Nanobody design against 7,8-dihydroneopterin aldolase

The target is a bacterial 7,8-dihydroneopterin aldolase.

Target sequence: MNTLRLKNMKIFAYHGVNNYEKKFGAEFQIDLEITYDNNKSFISDKLKDVINYEEVYVDVEYCVKENKYNLIEALAEEILNFIMLKYTVVETSVVRVRKPFAPIKGIFDNIEFEIAKKRSDYE

Starting nanobody, numbered sequentially like the target: QVQLVETGGGLVQTGGSLRLSCKASGRVDSIYDMGWFRQAPGKERDFVAKIRWFGDKTTYADSVKGRFTISRDNASNMVYLLMNNLKPEDTAVYYCAAKISSSSGDDDSGAYDYWGQGTQVTVSS

Predicted complex (target, then binder):
């Protein structure tokens, strides 16, 4: 079982409940962790034998930029579902979405939502 | 390169139903969204519905909400438009379209990269 992680993808988008969030946007931070079982040797050194992380990044960017959600939970689920449906070799996926300027008065760096699913959740 | 072929158009009476089909081929793993558009004579192409290729998110034009259903089957590379309670104003050429890039415009025809040849739907009074 192998793990691929795309850590802290910084993507500008317009998610949020408040009008200022929808108008001005924010830089969202996304983590993606996927596990898969590779039946082929990595010694082949062939791109077709591995998950293409450049393609994965572009897919995540699309999900983040081409949607407007009120809730980061919905955004996280959209990303997770897209990845699980497109990359059928993936056994488990974890998505984390961080919102840098939450509309909550307090002393913290950000709000983060994490969602995790496995292949059996899609059967 | 993505190729799209529509089928299922025809003549139907007011209140009737049709199901349009769109077969996608080529680099189908590059598709983000699939859409249906329609064009009546002398008018511009209007958005009808779209669906996330790898997901269940759908969007409908207000004029078709509750009457039309878009769906997909990735195993057969098909997108469908089930059209119920058809009206004479639904008469148009219906086009299947695929979006493969992160371009601007949610429901604008200009945001779609590949198009089918269209299928005629005629709703008689």
């Amino acid at each position: 079982m192998n793990t691929l992680r795309l850590k802290n993808m910084k993507i500008f988008a317009y998610h949020g409940v408040n009008n200022y969030e929808k108008k001005f946007g924010a830089e969202f931070q996304i983590d993606l962790e996927i596990t898969y079982d590779n039946n082929k040797s990595f010694i082949s050194d062939k791109l077709k034998d591995v998950i293409n992380y450049e393609e994965v990044y572009v897919d995540v960017e699309y999900c983040v930029k081409e949607n407007k959600y009120n809730l980061i939970e919905a955004l996280a689920e959209e990303i997770l579902n897209f990845i699980m449906l497109k990359y059928t070799v993936v056994e488990t996926s974890v998505v984390r979405v961080r919102k840098p300027f939450a509309p909550i008065k307090g002393i913290f760096d950000n709000i983060e939502f994490e969602i995790a699913k496995k292949r059996s959740d899609y059967e | 390169q993505v190729q799209l072929v529509e089928t299922g158009g025809g003549l139907v009476q007011t209140g009737g139903s049709l199901r349009l089909s769109c077969k996608a081929s080529g680099r189908v793993d590059s598709i983000y969204d699939m859409g249906w558009f329609r064009q009546a004579p002398g008018k511009e192409r209007d958005f009808v519905a779209k669906i996330r290729w790898f997901g269940d998110k759908t969007t409908y034009a207000d004029s078709v909400k509750g009457r039309f259903t878009i769906s997909r089957d990735n195993a057969s590379n098909m997108v469908y438009l089930l059209m119920n309670n058809l009206k004479p104003e639904d008469t148009a050429v219906y086009y299947c379209a695929a979006k493969i890039s992160s371009s601007s415009g949610d429901d604008d025809s200009g945001a779609y990269d590949y198009w089918g040849q269209g299928t005629q739907v005629t709703v008689s009074s």

All structures and outcomes here are computed predictions, and none has been tested experimentally.

Problem 1. How does the nanobody fare with D56→T and K57→A in CDR2, plus G105→Y in CDR3?

Solution. It ranks higher and becomes the parent sequence. The binder's D56 had no stable contact, while T56 brushes target N81. A57, like the lysine before it, only grazes target N67, Y69 and E78. Y105 rests against target Y62 and K65, where glycine had no lasting contact. Added packing or less negative charge near target E78 could help, but no single substitution can take the credit.

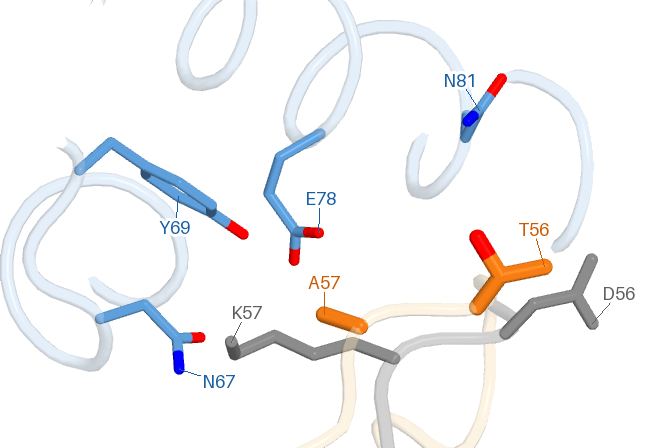
K57→A and D56→T near target N67, Y69, E78 and N81, with old side chains gray, new ones orange and target residues blue. Throughout, dashed lines are the polar contacts of just the one model drawn; a bond that most other predictions lack is treated as absent in the text.

Problem 2. What happens with D29→F in the binder's CDR1?

Solution. The variant ranks far lower. D29 only skims target K86, and with phenylalanine there the binder cannot be placed reliably. So slight a contact does not explain the drop, though a bulky, hydrophobic ring may disturb the loop.

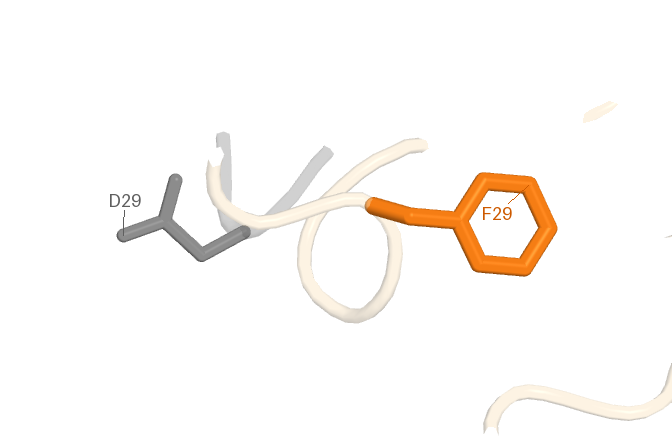
D29→F, with the variant laid onto the parent's pose and no target residue near enough to draw.

Problem 3. What do D33→Y in CDR1, F54→G in CDR2 and K99→R in CDR3 do together?

Solution. They are predicted to destabilize the complex severely, leaving its arrangement uncertain. In the parent, D33 hydrogen-bonds to target Y62, F54 lies against target F82, L85 and K86, and K99 touches target Y62 while forming a salt bridge with target E66. Glycine removes a hydrophobic ring, and the larger side chains may crowd that tyrosine, but these effects cannot be separated.

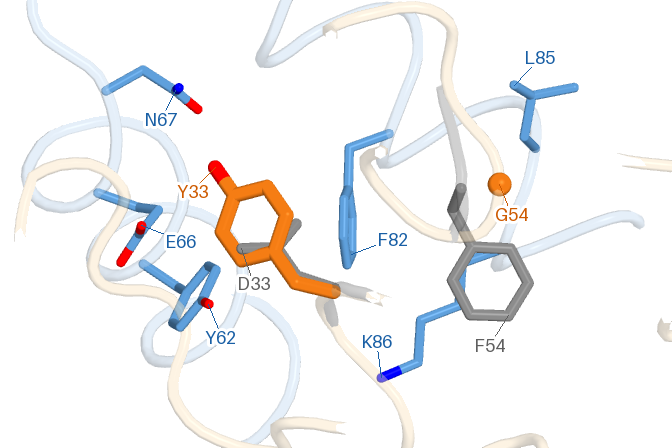
F54→G and D33→Y, laid onto the parent's pose, with target Y62, E66, F82, L85 and K86.

Problem 4. How does Y32→L in CDR1 compare with the parent sequence?

Solution. It comes out far behind in the prediction. The binder's Y32 hydrogen-bonds to target D59 and nestles against that residue, Y62 and F82. Leucine, with no hydroxyl or flat ring, keeps only the Y62 contact, and binder K99 loses its own contact there. Binder R52 now touches target C63, and binder T56 and Y105 gain hydrogen bonds to target E78 and E61, respectively, without making up the loss. Hydrophobicity alone appears insufficient here.

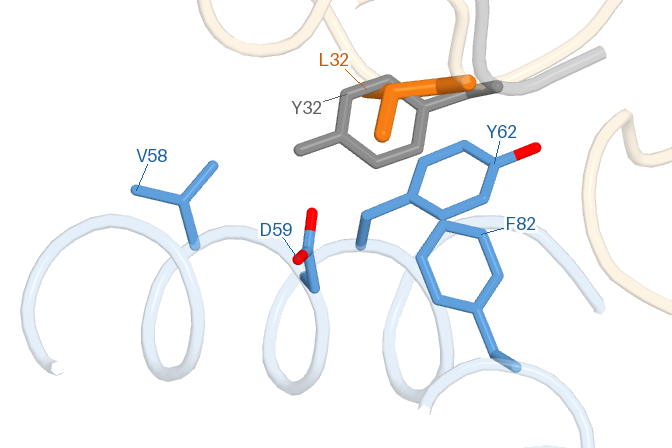
Y32→L beside target V58, D59, Y62 and F82.

Problem 5. What follows from Y32→E, F54→Y and Y105→P, one in each CDR?

Solution. Predicted binding diminishes sharply, and no dependable binding geometry emerges. Glutamate brings negative charge to the position facing target D59. Tyrosine adds a hydroxyl by the hydrophobic target F82 and L85, while proline constrains CDR3 and removes the ring that met target Y62 and K65. Any of these could contribute.

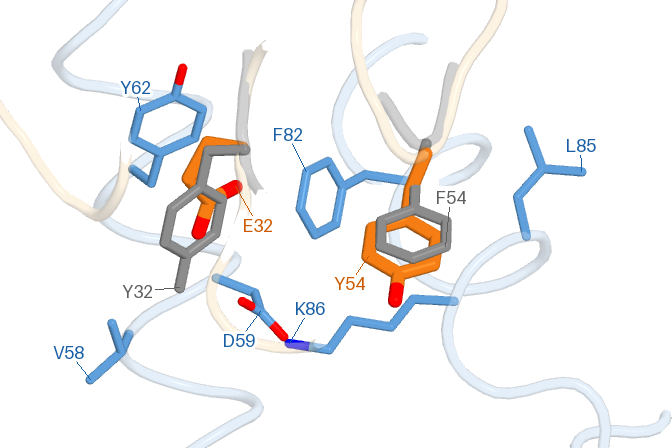
Y32→E and F54→Y with target D59, Y62, F82, L85 and K86.

Problem 6. What is the effect of R52→Y in CDR2?

Solution. The design ranks much lower, and its placement is unreliable. The binder's R52 lies along target Y62 and F82, hydrogen-bonds to target N67 and forms a salt bridge with target E78. Tyrosine offers a packing surface but lacks arginine's charge and flexible reach, which probably suit this partly aromatic, partly acidic site.

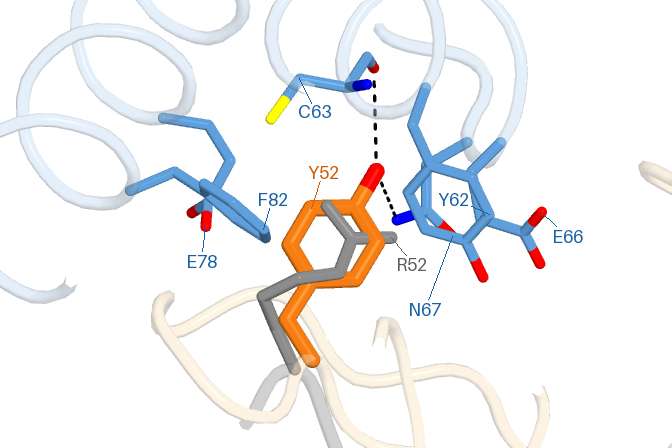
R52→Y among target Y62, E66, N67, E78 and F82.

Problem 7. Where does Y105→R in CDR3 leave the design?

Solution. It ranks about level with the parent, which is kept. The binder's Y105 leans on target Y62 and K65, whereas arginine finds no lasting partner. That packing therefore seems dispensable, a reason not to attribute the first round's gain to tyrosine alone.

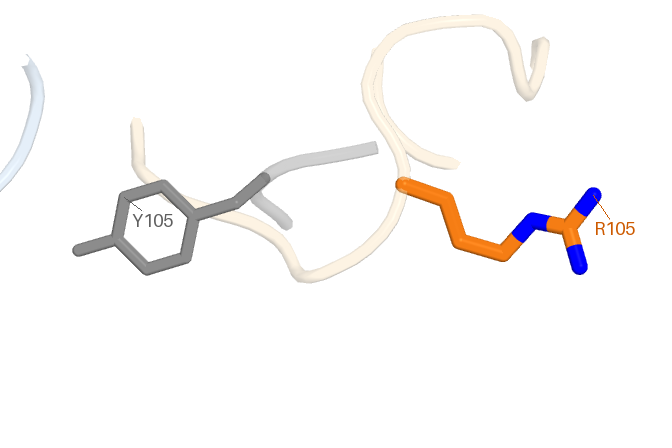
Y105→R, with the parent laid onto the new pose and no target residue near enough to draw.

Problem 8. How do Y32→S in CDR1, F54→V in CDR2 and D106→E in CDR3 fare together?

Solution. The combination falls far behind in the prediction, with no trustworthy pose. Serine keeps a hydroxyl but is probably too short to reach target D59 as tyrosine does. Valine offers less surface to target F82 and L85, and glutamate extends an acidic side chain near target E66, which D106 only grazed. Their individual effects are unresolved.

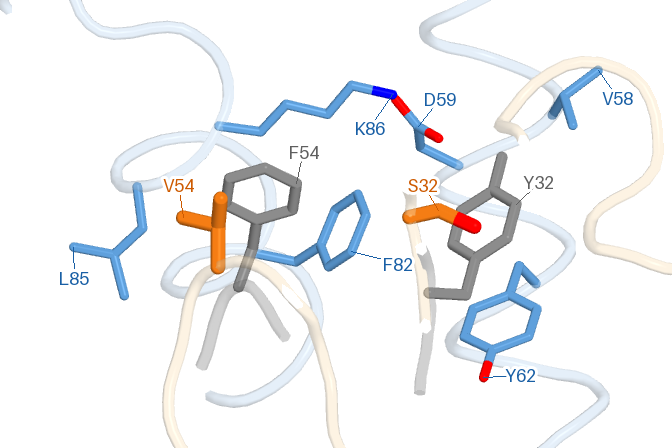
F54→V and Y32→S with target D59, Y62, F82, L85 and K86.

Problem 9. What does K50→R in CDR2 do?

Solution. Predicted binding is essentially unchanged, so the parent stays. The binder's K50 forms a salt bridge with target E66. Arginine instead hydrogen-bonds to that residue's backbone and to target N67, apparently an even exchange.

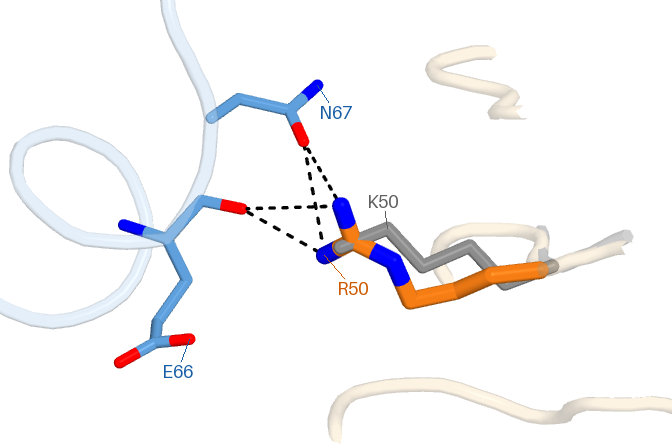
K50→R beside target E66 and N67.

Problem 10. How does F54→V in CDR2 fare by itself?

Solution. It is predicted to destabilize the complex greatly, and the binder's position becomes uncertain. F54 covers target F82, L85 and K86, whose long side chain also offers nonpolar surface. Valine is hydrophobic but short and branched, so it likely cannot span this patch. This substitution alone could account for the drop in round 8.

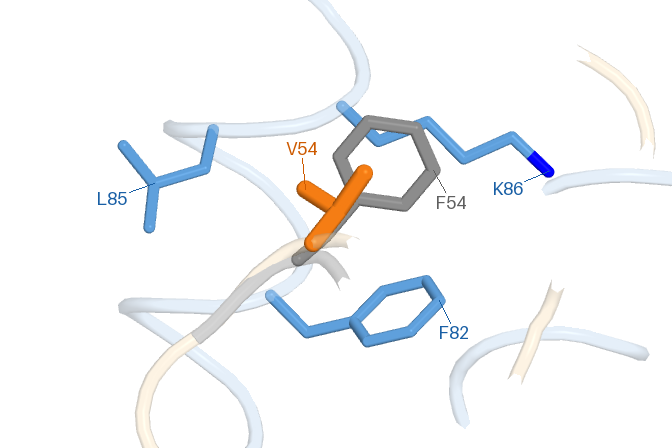
F54→V facing target F82, L85 and K86.

Problem 11. What comes of Y32→R in CDR1 with K99→S and S101→P in CDR3?

Solution. The variant ranks far lower and has no well-defined pose. Arginine could in principle pair with target D59, but it gives up the ring that meets target Y62 and F82. Serine cannot reproduce K99's salt bridge to target E66. The binder's S101 had no stable contact, though proline could reshape its loop. The cause cannot be narrowed to one substitution.

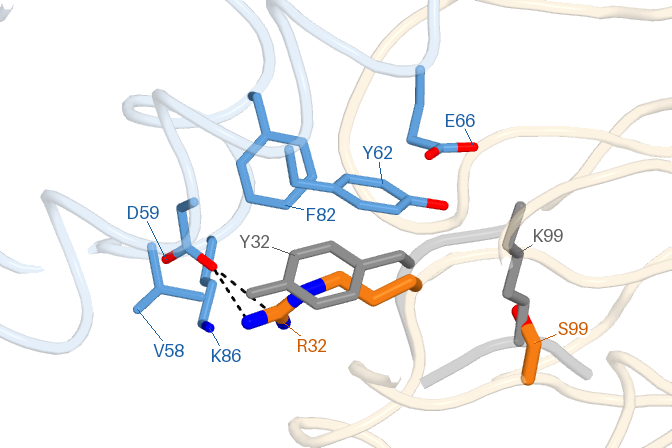
Y32→R and K99→S with target D59, Y62, E66 and F82.

Problem 12. What happens with D106→G in CDR3?

Solution. The substitution is predicted to boost binding, and this variant becomes the parent sequence. The binder's D106 made only glancing contact with target E66, whereas G106 hydrogen-bonds to it through the backbone. Removing the carboxylate probably relieves repulsion, and glycine's flexibility may let the backbone turn toward the glutamate.

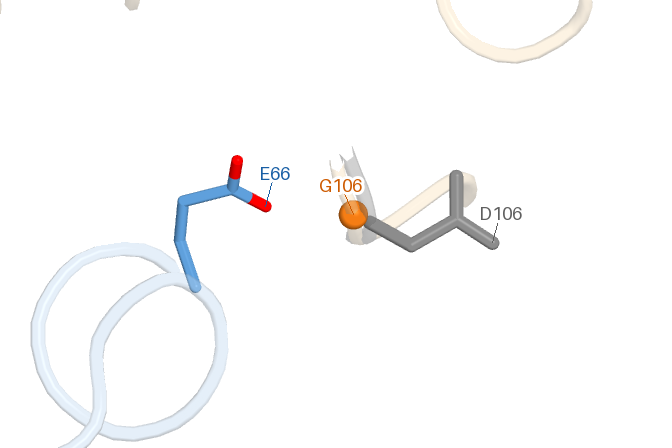
D106→G next to target E66.

Problem 13. How does the design respond to G55→L in CDR2 with K99→A and Y105→W in CDR3?

Solution. It ranks far below the new parent and cannot be positioned with confidence. The binder's G55 sits just within reach of target E78, N81 and L85, where leucine may not fit. Alanine removes K99's charge partner for target E66, and tryptophan enlarges the ring lying against target Y62, K65 and E66. Every variant replacing K99 has fallen far behind, but always with other substitutions present.

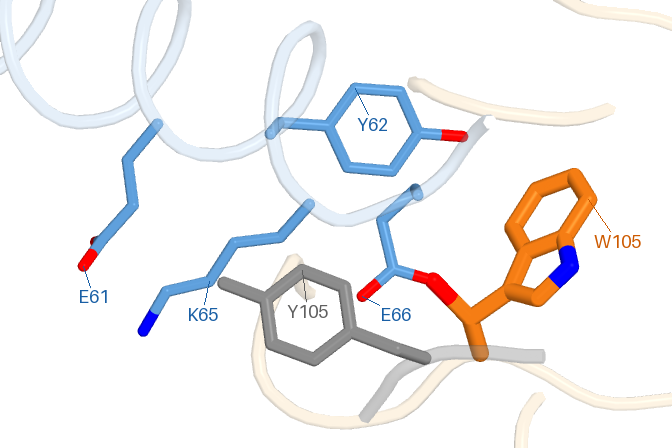
Y105→W near target E61, Y62, K65 and E66.

Problem 14. What is the result of D29→S in CDR1?

Solution. The prediction is about even, and the parent is retained. Serine brushes target K86 much as aspartate does. The charge thus seems unnecessary, which suggests that round 2's drop reflects phenylalanine's bulk or hydrophobicity.

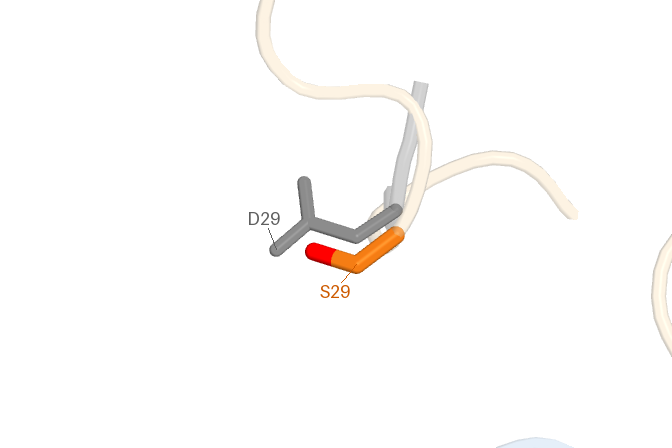
D29→S, with no target residue near enough to draw.

Problem 15. What do Y32→E in CDR1, T56→G in CDR2 and S104→G in CDR3 do together?

Solution. They are predicted to diminish binding greatly. The binder's E32 still touches target Y62, but loses the F82 contact and replaces the hydrogen bond to target D59 with a close approach of like charges. In the current parent, T56 hydrogen-bonds to target E78 through both side chain and backbone, and S104 skims target Y62 and E66. Neither glycine keeps a stable contact. Losing Y32 is a plausible cause given round 4, though the others may contribute.

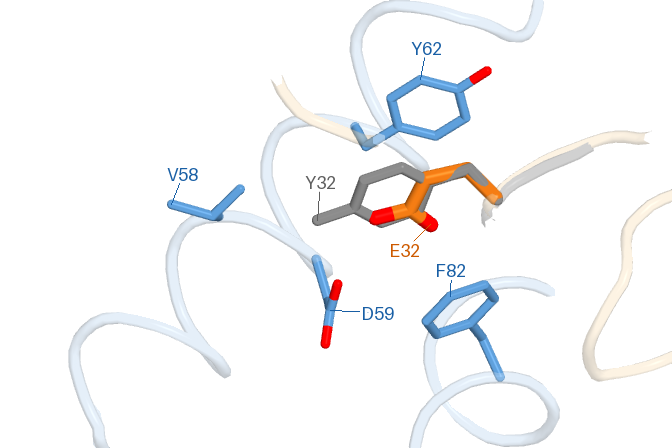
Y32→E beside target V58, D59, Y62 and F82.

The best design comes from round 12 and carries D56→T, K57→A, G105→Y and D106→G. It ranks far higher than the starting nanobody, with a confidently predicted interface.

Final sequence: QVQLVETGGGLVQTGGSLRLSCKASGRVDSIYDMGWFRQAPGKERDFVAKIRWFGTATTYADSVKGRFTISRDNASNMVYLLMNNLKPEDTAVYYCAAKISSSSYGDDSGAYDYWGQGTQVTVSS

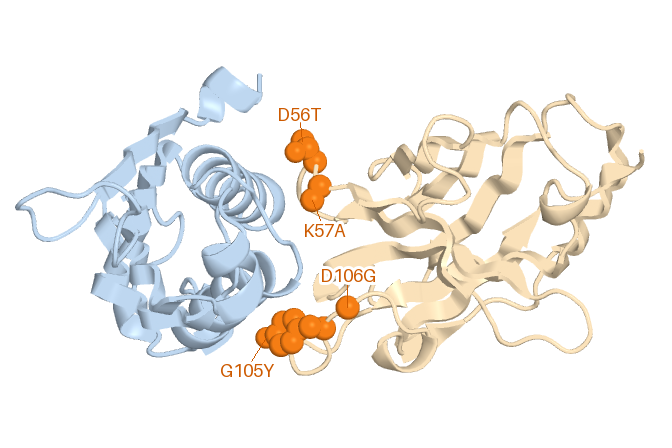
The final complex, with the target pale blue, the binder pale orange and side chains that differ from the start as orange spheres.

The predictions favor a binder that covers the target's helical surface around Y62 and F82 while satisfying the surrounding acids. The clearest preferences are tyrosine at binder position 32, combining a ring with a hydrogen bond to target D59; arginine at 52, reaching across the aromatics toward target N67 and E78; and phenylalanine at 54, covering target F82, L85 and K86.

Near target E66, they favor a basic side chain at binder position 50 and glycine over aspartate at 106. Binder D33 and K99 around target Y62 and E66, and T56 and A57 hydrogen-bonding to target E78, are worth keeping, although none was tested alone. Binder position 105 tolerates tyrosine or arginine, and 29 accepts aspartate or serine. The predictions argue against shrinking the rings at binder positions 32 and 54, placing a bulky aromatic at 29 or 52, and pointing acidic side chains at target D59 or E66.